# Editing a minibinder against a YybH family protein

The target was a YybH family protein from Cytophagales.

Target sequence: MKKNQLLFLLSLLAGACSSNNTTPVNNQLATPVGVEEAIATSNRMYWQAFTTGDSTLFTERYAADACIMPADASALCGPDAAPAFFRVAYRQMGIRGGHFTTQGVWGSGDYATEQGLFELRNAHQTILGRGKYLVLWKKTAAGWKMFRDSFSPDHPAPPATEPAR

Starting binder: DDDDDESEEAIDNLYSAIANGSDKEDVKDAIKKWKKVINEEAPSPFWGMFKRTIKRLLKEHGYEELLPVLDEDD

In silico complex, binder last:
């Protein structure tokens, strides 16, 4: 009995070792369980979709009721938004690769916000654009999905003749 | 399938012509072919976004005189 209680106390110390979490508490805003891994998986699927031309890899990252919200166009919402966006981006704009840099993730419960930077390239590695995004993620029965995807390019400043005034 | 190949070829040819420093008439022809292909597949709600990208690339590669070719009417 006392040896079994000592084993339970060691198990509690192992649980206390769990509380020895090396993640700084003050540096980490509350993030829902699994969302950071889902973001990383989604980012890999994004570029795999553009590398291979596989619209399914792109589309399945979005919730059925998602909106894609580019800077210079009306929002595309609903189950047709992601396929329509991918068709334009892949076939007409010639996007074939790029990079995402996640700058931060915040949220609680079934929602999280991701802020990040993007760089887009074509098949010749020409930079087609750079910019920033803010994505609202929603936890669904099928896992974490993009719910509101807002982004804008970092345009060159207008010709520098006037904006500084 | 043929439509998909045509769109992908048109944009790739335009990017290649710009990057390779092709003769101005060849770049102009590539712009026109690309515009024709995207016009045939229904107008994109993102037209303004990729027009801006193409304009930037044309300026950066010394093809500013071709910007009116990109600014289309129907």
């Amino acid at each position: 009995m006392k040896k079994n209680q000592l084993l339970f106390l060691l198990s509690l110390l192992a649980g206390a070792c769990s509380s020895n979490n090396t993640t700084p508490v003050n540096n980490q805003l509350a993030t829902p369980v699994g969302v950071e891994e889902a973001i990383a998986t989604s980012n890999r699927m994004y570029w795999q979709a553009f590398t291979t031309g596989d619209s399914t890899l792109f589309t399945e990252r979005y919730a059925a009721d998602a909106c894609i919200m580019p800077a210079d166009a009306s929002a595309l919402c609903g189950p047709d938004a992601a396929p329509a966006f991918f068709r334009v981006a892949y076939r007409q704009m010639g996007i074939r690769g790029g990079h995402f840099t996640t700058q931060g993730v915040w949220g609680s419960g079934d929602y999280a916000t991701e802020q990040g930077l993007f760089e887009l390239r074509n098949a010749h590695q020409t930079i087609l654009g750079r910019g920033k995004y803010l994505v609202l993620w929603k936890k669904t029965a099928a896992g974490w999905k993009m719910f509101r995807d807002s982004f804008s390019p970092d345009h060159p400043a207008p010709p520098a003749t006037e904006p500084a005034r | 399938d043929d439509d998909d190949d045509e769109s992908e070829e048109a944009i790739d040819n335009l990017y290649s012509a710009i990057a390779n420093g092709s003769d101005k008439e060849d770049v102009k022809d590539a712009i026109k072919k690309w515009k024709k292909v995207i016009n045939e597949e229904a107008p994109s709600p993102f037209w303004g976004m990729f027009k801006r990208t193409i304009k930037r690339l044309l300026k950066e590669h010394g093809y500013e005189e071709l910007l009116p070719v990109l600014d289309e009417d129907d």

All structures and binding outcomes here were predicted by computer, and experiments might show otherwise.

Variant 1. Tyr15Leu/Arg56Lys came out far behind the starting design, the first incumbent, in the prediction. Binder Tyr15, in helix 1, had hydrogen-bonded to the backbone of target Met93 and rested against Met93, Asn122 and Leu128. Binder Arg56, in helix 3, had bonded to the target backbone at Ile127 and Leu128. The variant could not be placed reliably, and neither edit could be blamed alone.

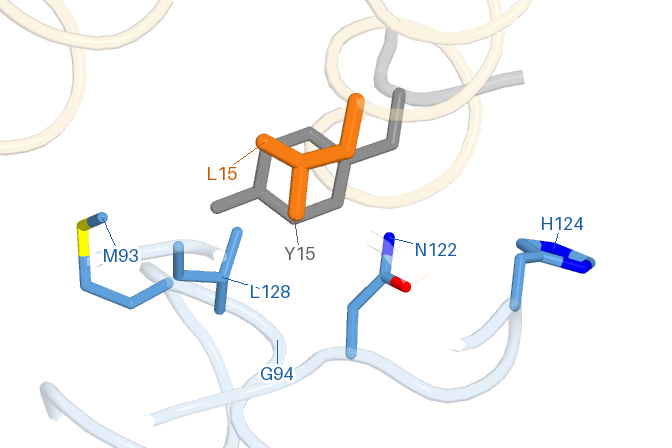
Tyr15Leu near target Met93, Asn122 and Leu128, with the old side chain gray, the new one orange and target residues blue. In every panel, a dashed line is a polar contact in that particular model; the text counts only contacts that most of the models share.

Variant 2. Arg52Leu scored level with the incumbent and was not kept. In helix 3, the arginine had formed a salt bridge with target Asp72 and touched His155, whereas leucine only grazed Asp72. The bridge apparently added little, as is common when water competes for the charges.

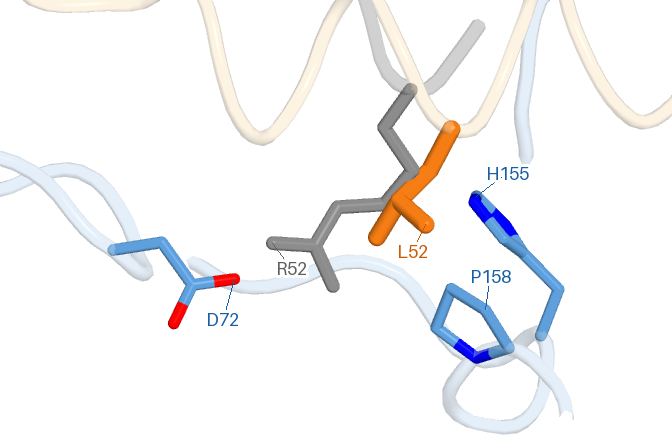
Arg52Leu with target Asp72, His155 and Pro158.

Variant 3. Trp34Met was predicted to bind more weakly and was dropped. The helix 2 tryptophan had hydrogen-bonded to the backbone of target Gln92. Methionine, whose side chain has no donor, made no lasting contact, and helix 1 lost some packing against target Tyr90 and Arg91. The indole may have helped seat both helices.

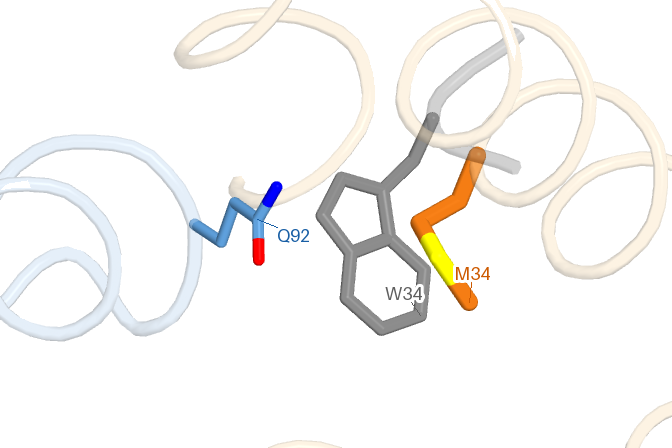
Trp34Met beside target Gln92.

Variant 4. For Tyr15Lys/Arg52Tyr, the predicted effect was strongly negative. The edits removed the ring lying against target Met93 and the charge paired with target Asp72, and no dependable complex emerged. Since binder position 52 had tolerated leucine, Tyr15Lys was the likelier cause.

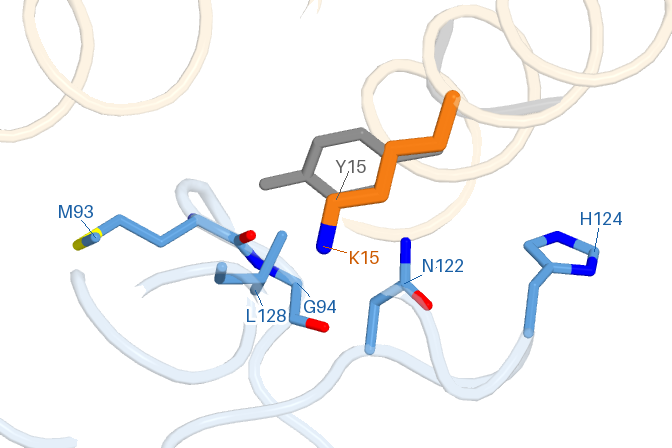
Tyr15Lys, overlaid on the earlier pose, with target Met93, Asn122 and Leu128.

Variant 5. Phe50Lys left predicted binding about unchanged, so the incumbent stayed. Like phenylalanine, this helix 3 lysine lay against target Val88 and Met93, presumably through its hydrocarbon stem, and it added a hydrogen bond to Gln92. The binder shifted, gaining contacts with target Pro153 and Pro158 while losing some along helix 1, changes that may have cancelled.

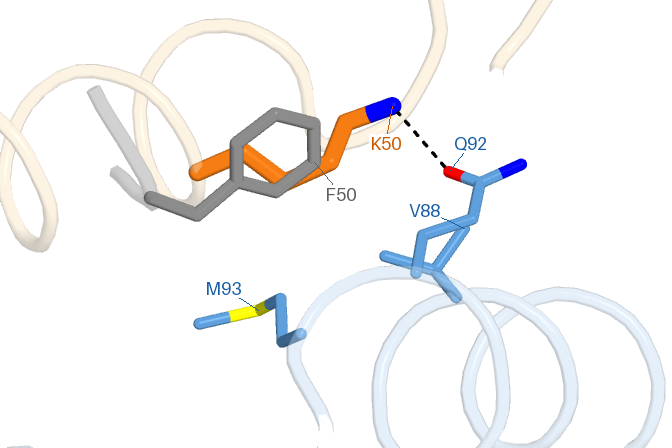
Phe50Lys with target Val88, Gln92 and Met93.

Variant 6. Ser22Ala/Ile38Val/Pro45Asn came out ahead in the prediction and became the incumbent. Binder loop position 22 made no steady contact before or after, and position 38 in helix 2 stayed against target Gln92. In helix 3, Asn45 traded proline's packing on target Leu76 for glancing contact with Asp72, Ala73 and Ser74. Binder Ser7 and Ala42 also gained contacts with target Gln92. Better seating around that glutamine may have helped, though no single edit could be credited.

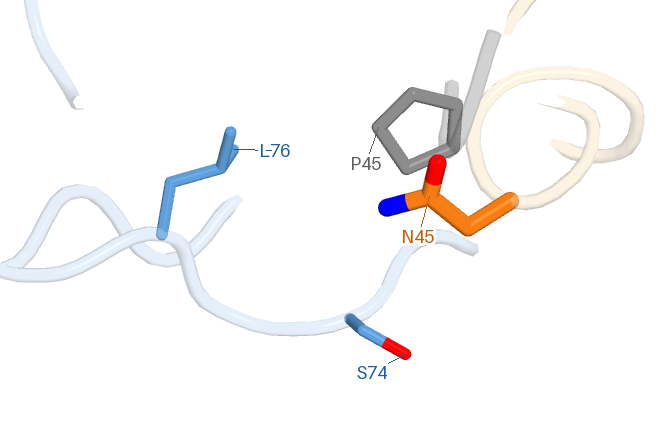
Pro45Asn beside target Ser74 and Leu76.

Variant 7. Tyr15Lys alone scored far below the new incumbent. The tyrosine's backbone bond to target Met93 and its packing on Asn122 and Leu128 gave way to an uncertain placement of the binder. A flexible, charged chain apparently could not replace the ring on this partly nonpolar surface.

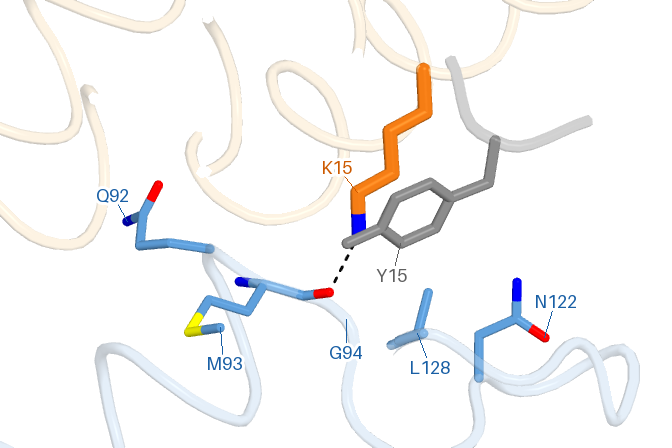
Tyr15Lys among target Gln92, Met93, Gly94, Asn122 and Leu128.

Variant 8. Arg56Glu was neutral in the prediction and was not adopted. Glutamate gave up the backbone bonds to target Ile127 and Leu128 but hydrogen-bonded to His155. Tolerance of the charge reversal suggested that this binder position did not need a cation.

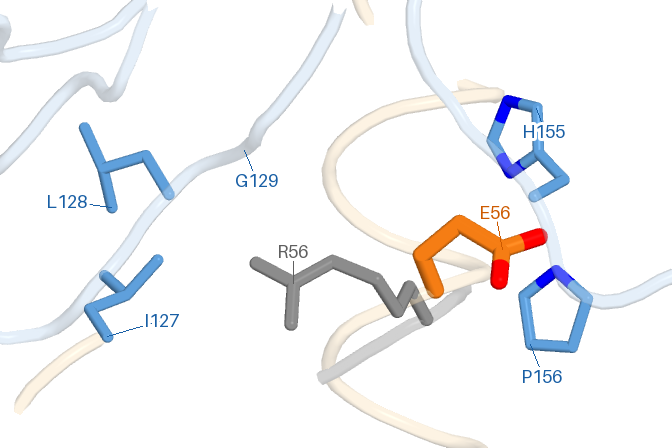
Arg56Glu with target Ile127, Leu128 and His155.

Variant 9. Ile11Leu/Phe46Tyr/Leu67Met was predicted to bind far worse. Binder position 11 moved its packing from target Gln92 to Met93, and helix 1 lost contacts with target Tyr90 and Arg91. In helix 3, Tyr46 kept target Leu76 and Val88 but exchanged Phe85 for Ala73; its hydroxyl may have suited this hydrophobic patch poorly. Binder position 67, in helix 4, stayed off the interface, making the other two edits likelier causes.

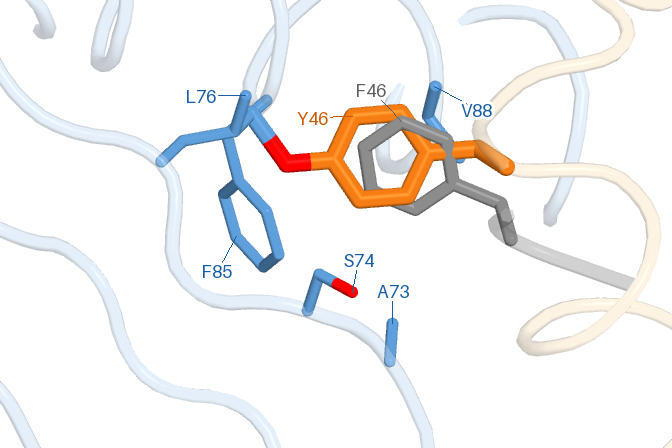
Phe46Tyr with target Ala73, Leu76, Phe85 and Val88.

Variant 10. Val38Ile, a reversion, scored about even with the incumbent, so valine remained. Both branched side chains rested on target Gln92. The size difference seemed unimportant, implying that the gain in variant 6 owed more to its other edits.

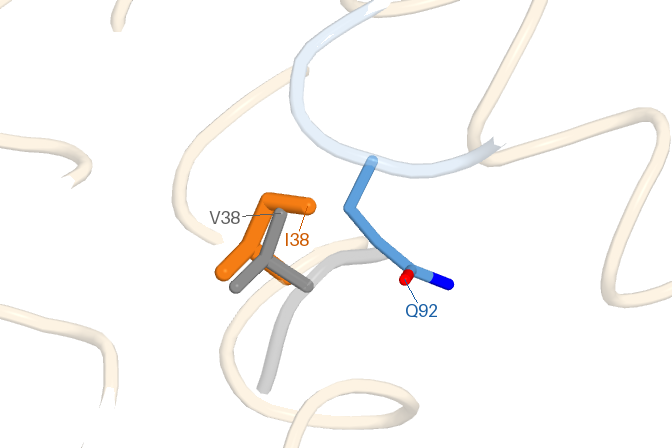
Val38Ile beside target Gln92.

Variant 11. Gly48Pro had no appreciable predicted effect and was set aside. Both residues merely brushed target Asp72. Proline often disrupts helices, but was perhaps tolerated because it sat early in binder helix 3.

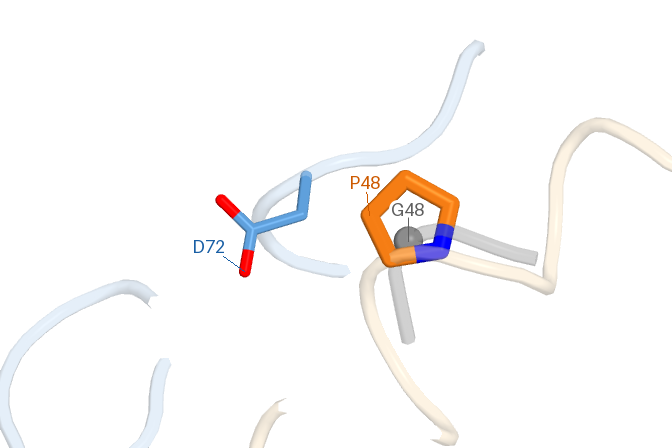
Gly48Pro beside target Asp72.

Variant 12. Asp4Tyr/Asp12Ser/Trp34Ser fell far behind in the prediction. In helix 1, Tyr4 lost the aspartate's salt bridge to target Arg91, and Ser12 lost the hydrogen bond to target His124. Binder Ser34 lacked even the tryptophan's light touch on target Gln92, and the binder shifted. Removing several attachments together probably unseated it.

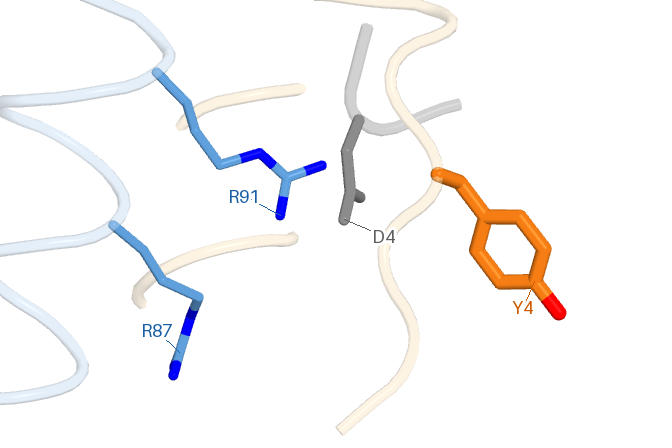
Asp4Tyr with target Arg87 and Arg91.

Variant 13. Ser7Lys/Ile11Phe/Phe46Ile was predicted to bind much more weakly. Binder Ser7 and Ile11 had both met target Gln92, while binder Phe46 had covered target Leu76, Phe85 and Val88. Crowding at the glutamine and poorer coverage of that patch were plausible causes, but no trustworthy arrangement was available to distinguish them.

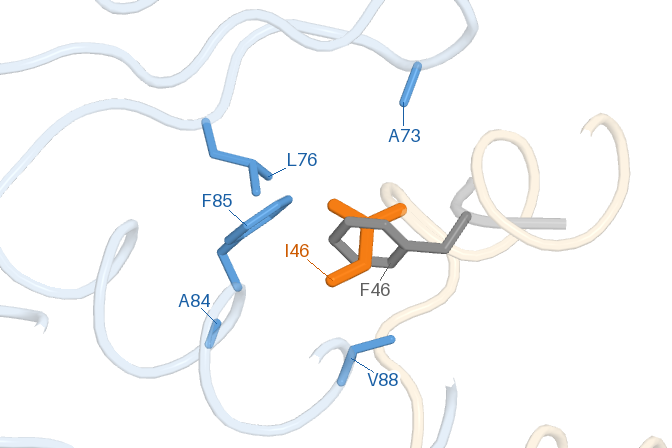
Phe46Ile with target Leu76, Phe85 and Val88.

Variant 14. Tyr15Lys/Phe46Trp/Arg52Asn scored far below the incumbent. It enlarged the ring facing target Phe85, removed the partner of target Asp72 and yielded no convincing complex. Because Tyr15Lys alone had caused a large loss, little could be learned about the other edits.

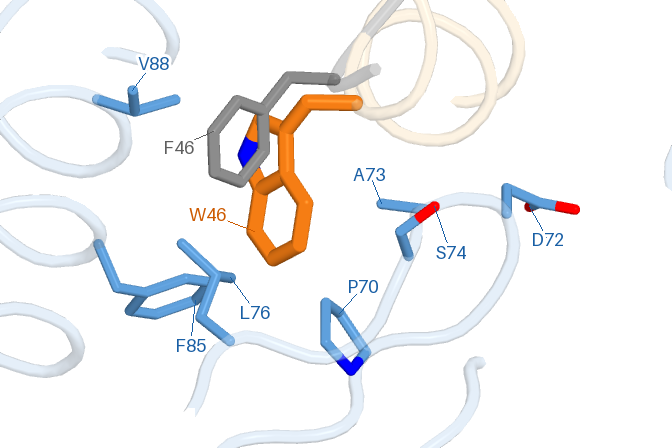
Phe46Trp, overlaid on the earlier pose, with target Pro70, Leu76, Phe85 and Val88.

Variant 15. Tyr15Arg/Met49Glu had a large negative predicted effect. Binder Met49, in helix 3, had nestled against target Pro70, Phe85 and Met93, sharing the last with binder Tyr15. Both edits put charges where nonpolar packing had been. The cost of burying them might explain why no clear binding mode appeared.

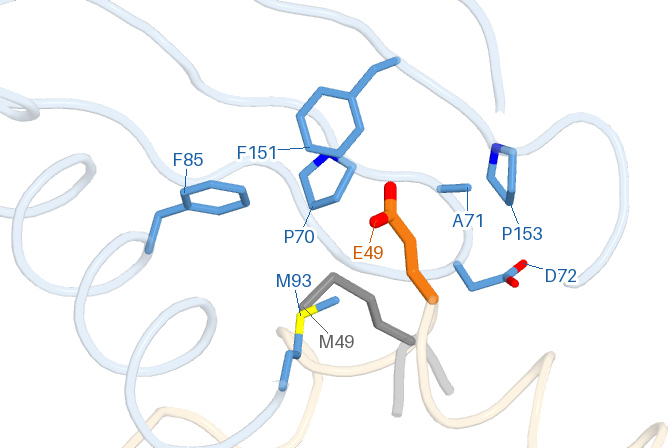
Met49Glu with target Pro70, Asp72, Phe85 and Met93.

Variant 16. Tyr15Phe/Ala19Tyr was predicted to bind much worse. Phenylalanine kept target Asn122 and Leu128 but lost both the hydrogen bond and the packing at Met93. A turn along helix 1, Tyr19 pressed on target Thr126, which alanine had scarcely reached. The binder moved, perhaps because added bulk compounded the missing hydroxyl.

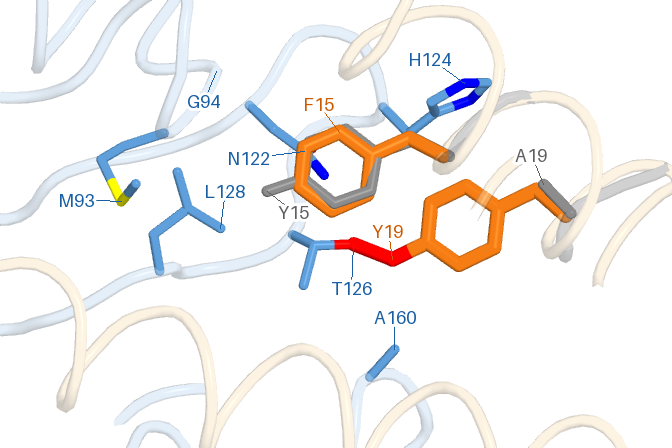
Tyr15Phe/Ala19Tyr, with the old binder overlaid on the new pose, near target Met93, Asn122, Thr126 and Leu128.

Variant 17. Leu57Val was predicted to bind more tightly and became the incumbent. In helix 3, leucine had touched target Thr126, whereas valine met Leu128 as well. Binder Ile11 and Tyr15 also gained packing on target Gly94, although some polar contacts disappeared. The shorter side chain may have let the helices settle closer to the target.

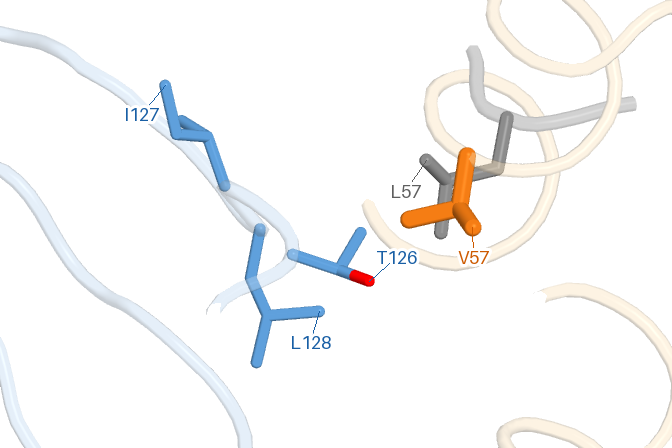
Leu57Val with target Thr126, Ile127 and Leu128.

Variant 18. Tyr15Phe/Leu67Asn came out behind that incumbent in the prediction. Phenylalanine again retained target Asn122 and Leu128 while losing Met93, and here Gly94 too. Binder Leu67 had only skimmed target Thr161, and asparagine made no stable contact. The missing hydroxyl was the likelier cause, though asparagine might also have unsettled helix 4.

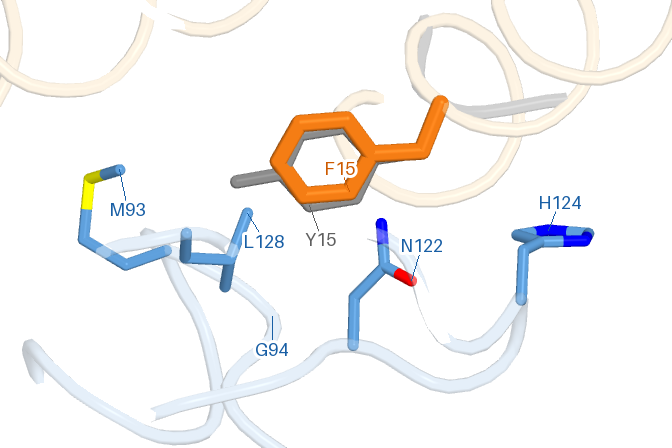
Tyr15Phe with target Met93, Gly94, Asn122 and Leu128.

Variant 19. Asn45Asp/Arg56Tyr scored above the incumbent, and both edits were kept. Binder Asp45 turned a glancing contact with target Ser74 into a hydrogen bond with packing. Binder Arg56 had bonded to the backbone of target Ile127 but lay near the like charge of target Arg130; tyrosine instead spread over target Ile127, Leu128, Gly129 and His155. The new bond, broader packing and relief of repulsion could each have contributed.

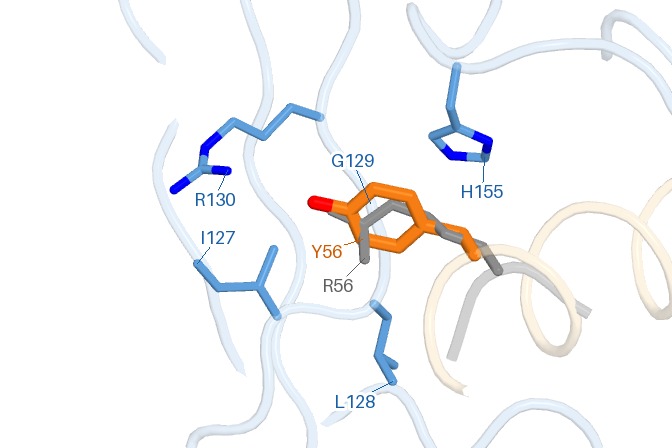
Arg56Tyr with target Ile127, Leu128, Gly129, Arg130 and His155.

Variant 19 was the best design overall. It carried Ser22Ala/Ile38Val/Pro45Asp/Arg56Tyr/Leu57Val and was predicted to bind far better than the start, with a confidently modelled interface.

Final binder: DDDDDESEEAIDNLYSAIANGADKEDVKDAIKKWKKVVNEEAPSDFWGMFKRTIKYVLKEHGYEELLPVLDEDD

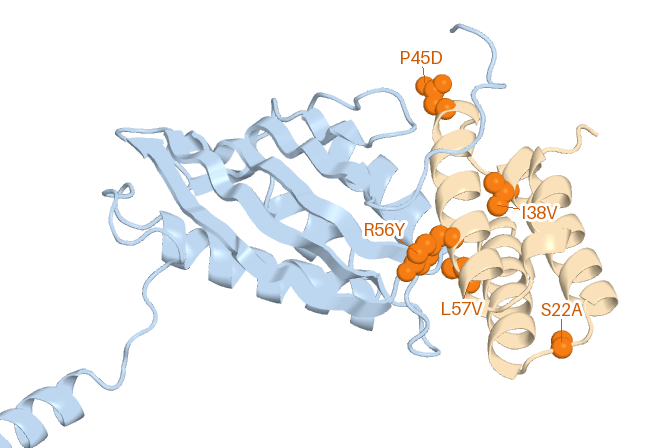
The final complex, with the target pale blue, the binder pale orange and side chains that differ from the start as orange spheres.

The predictions favored a binder built around target Gln92, Met93 and Leu128. The clearest preference was for tyrosine at binder position 15, supplying both a ring for packing and a hydroxyl for the target backbone. Tryptophan was preferred to methionine at binder position 34. Binder Phe46 and Met49 covered the hydrophobic patch around target Phe85, while binder Asp4, Ser7, Ile11 and Asp12 attached helix 1, although these were only changed in combinations.

In helix 3, the predictions favored a compact valine at position 57 and, as a pair, a hydrogen-bond acceptor at 45 with an aromatic ring at 56. Binder positions 38, 48, 50 and 52 tolerated the single edits tried. The predictions argued most firmly against replacing Tyr15, especially with a charged residue, and more tentatively against adding bulk along helix 1 or polarity opposite target Phe85.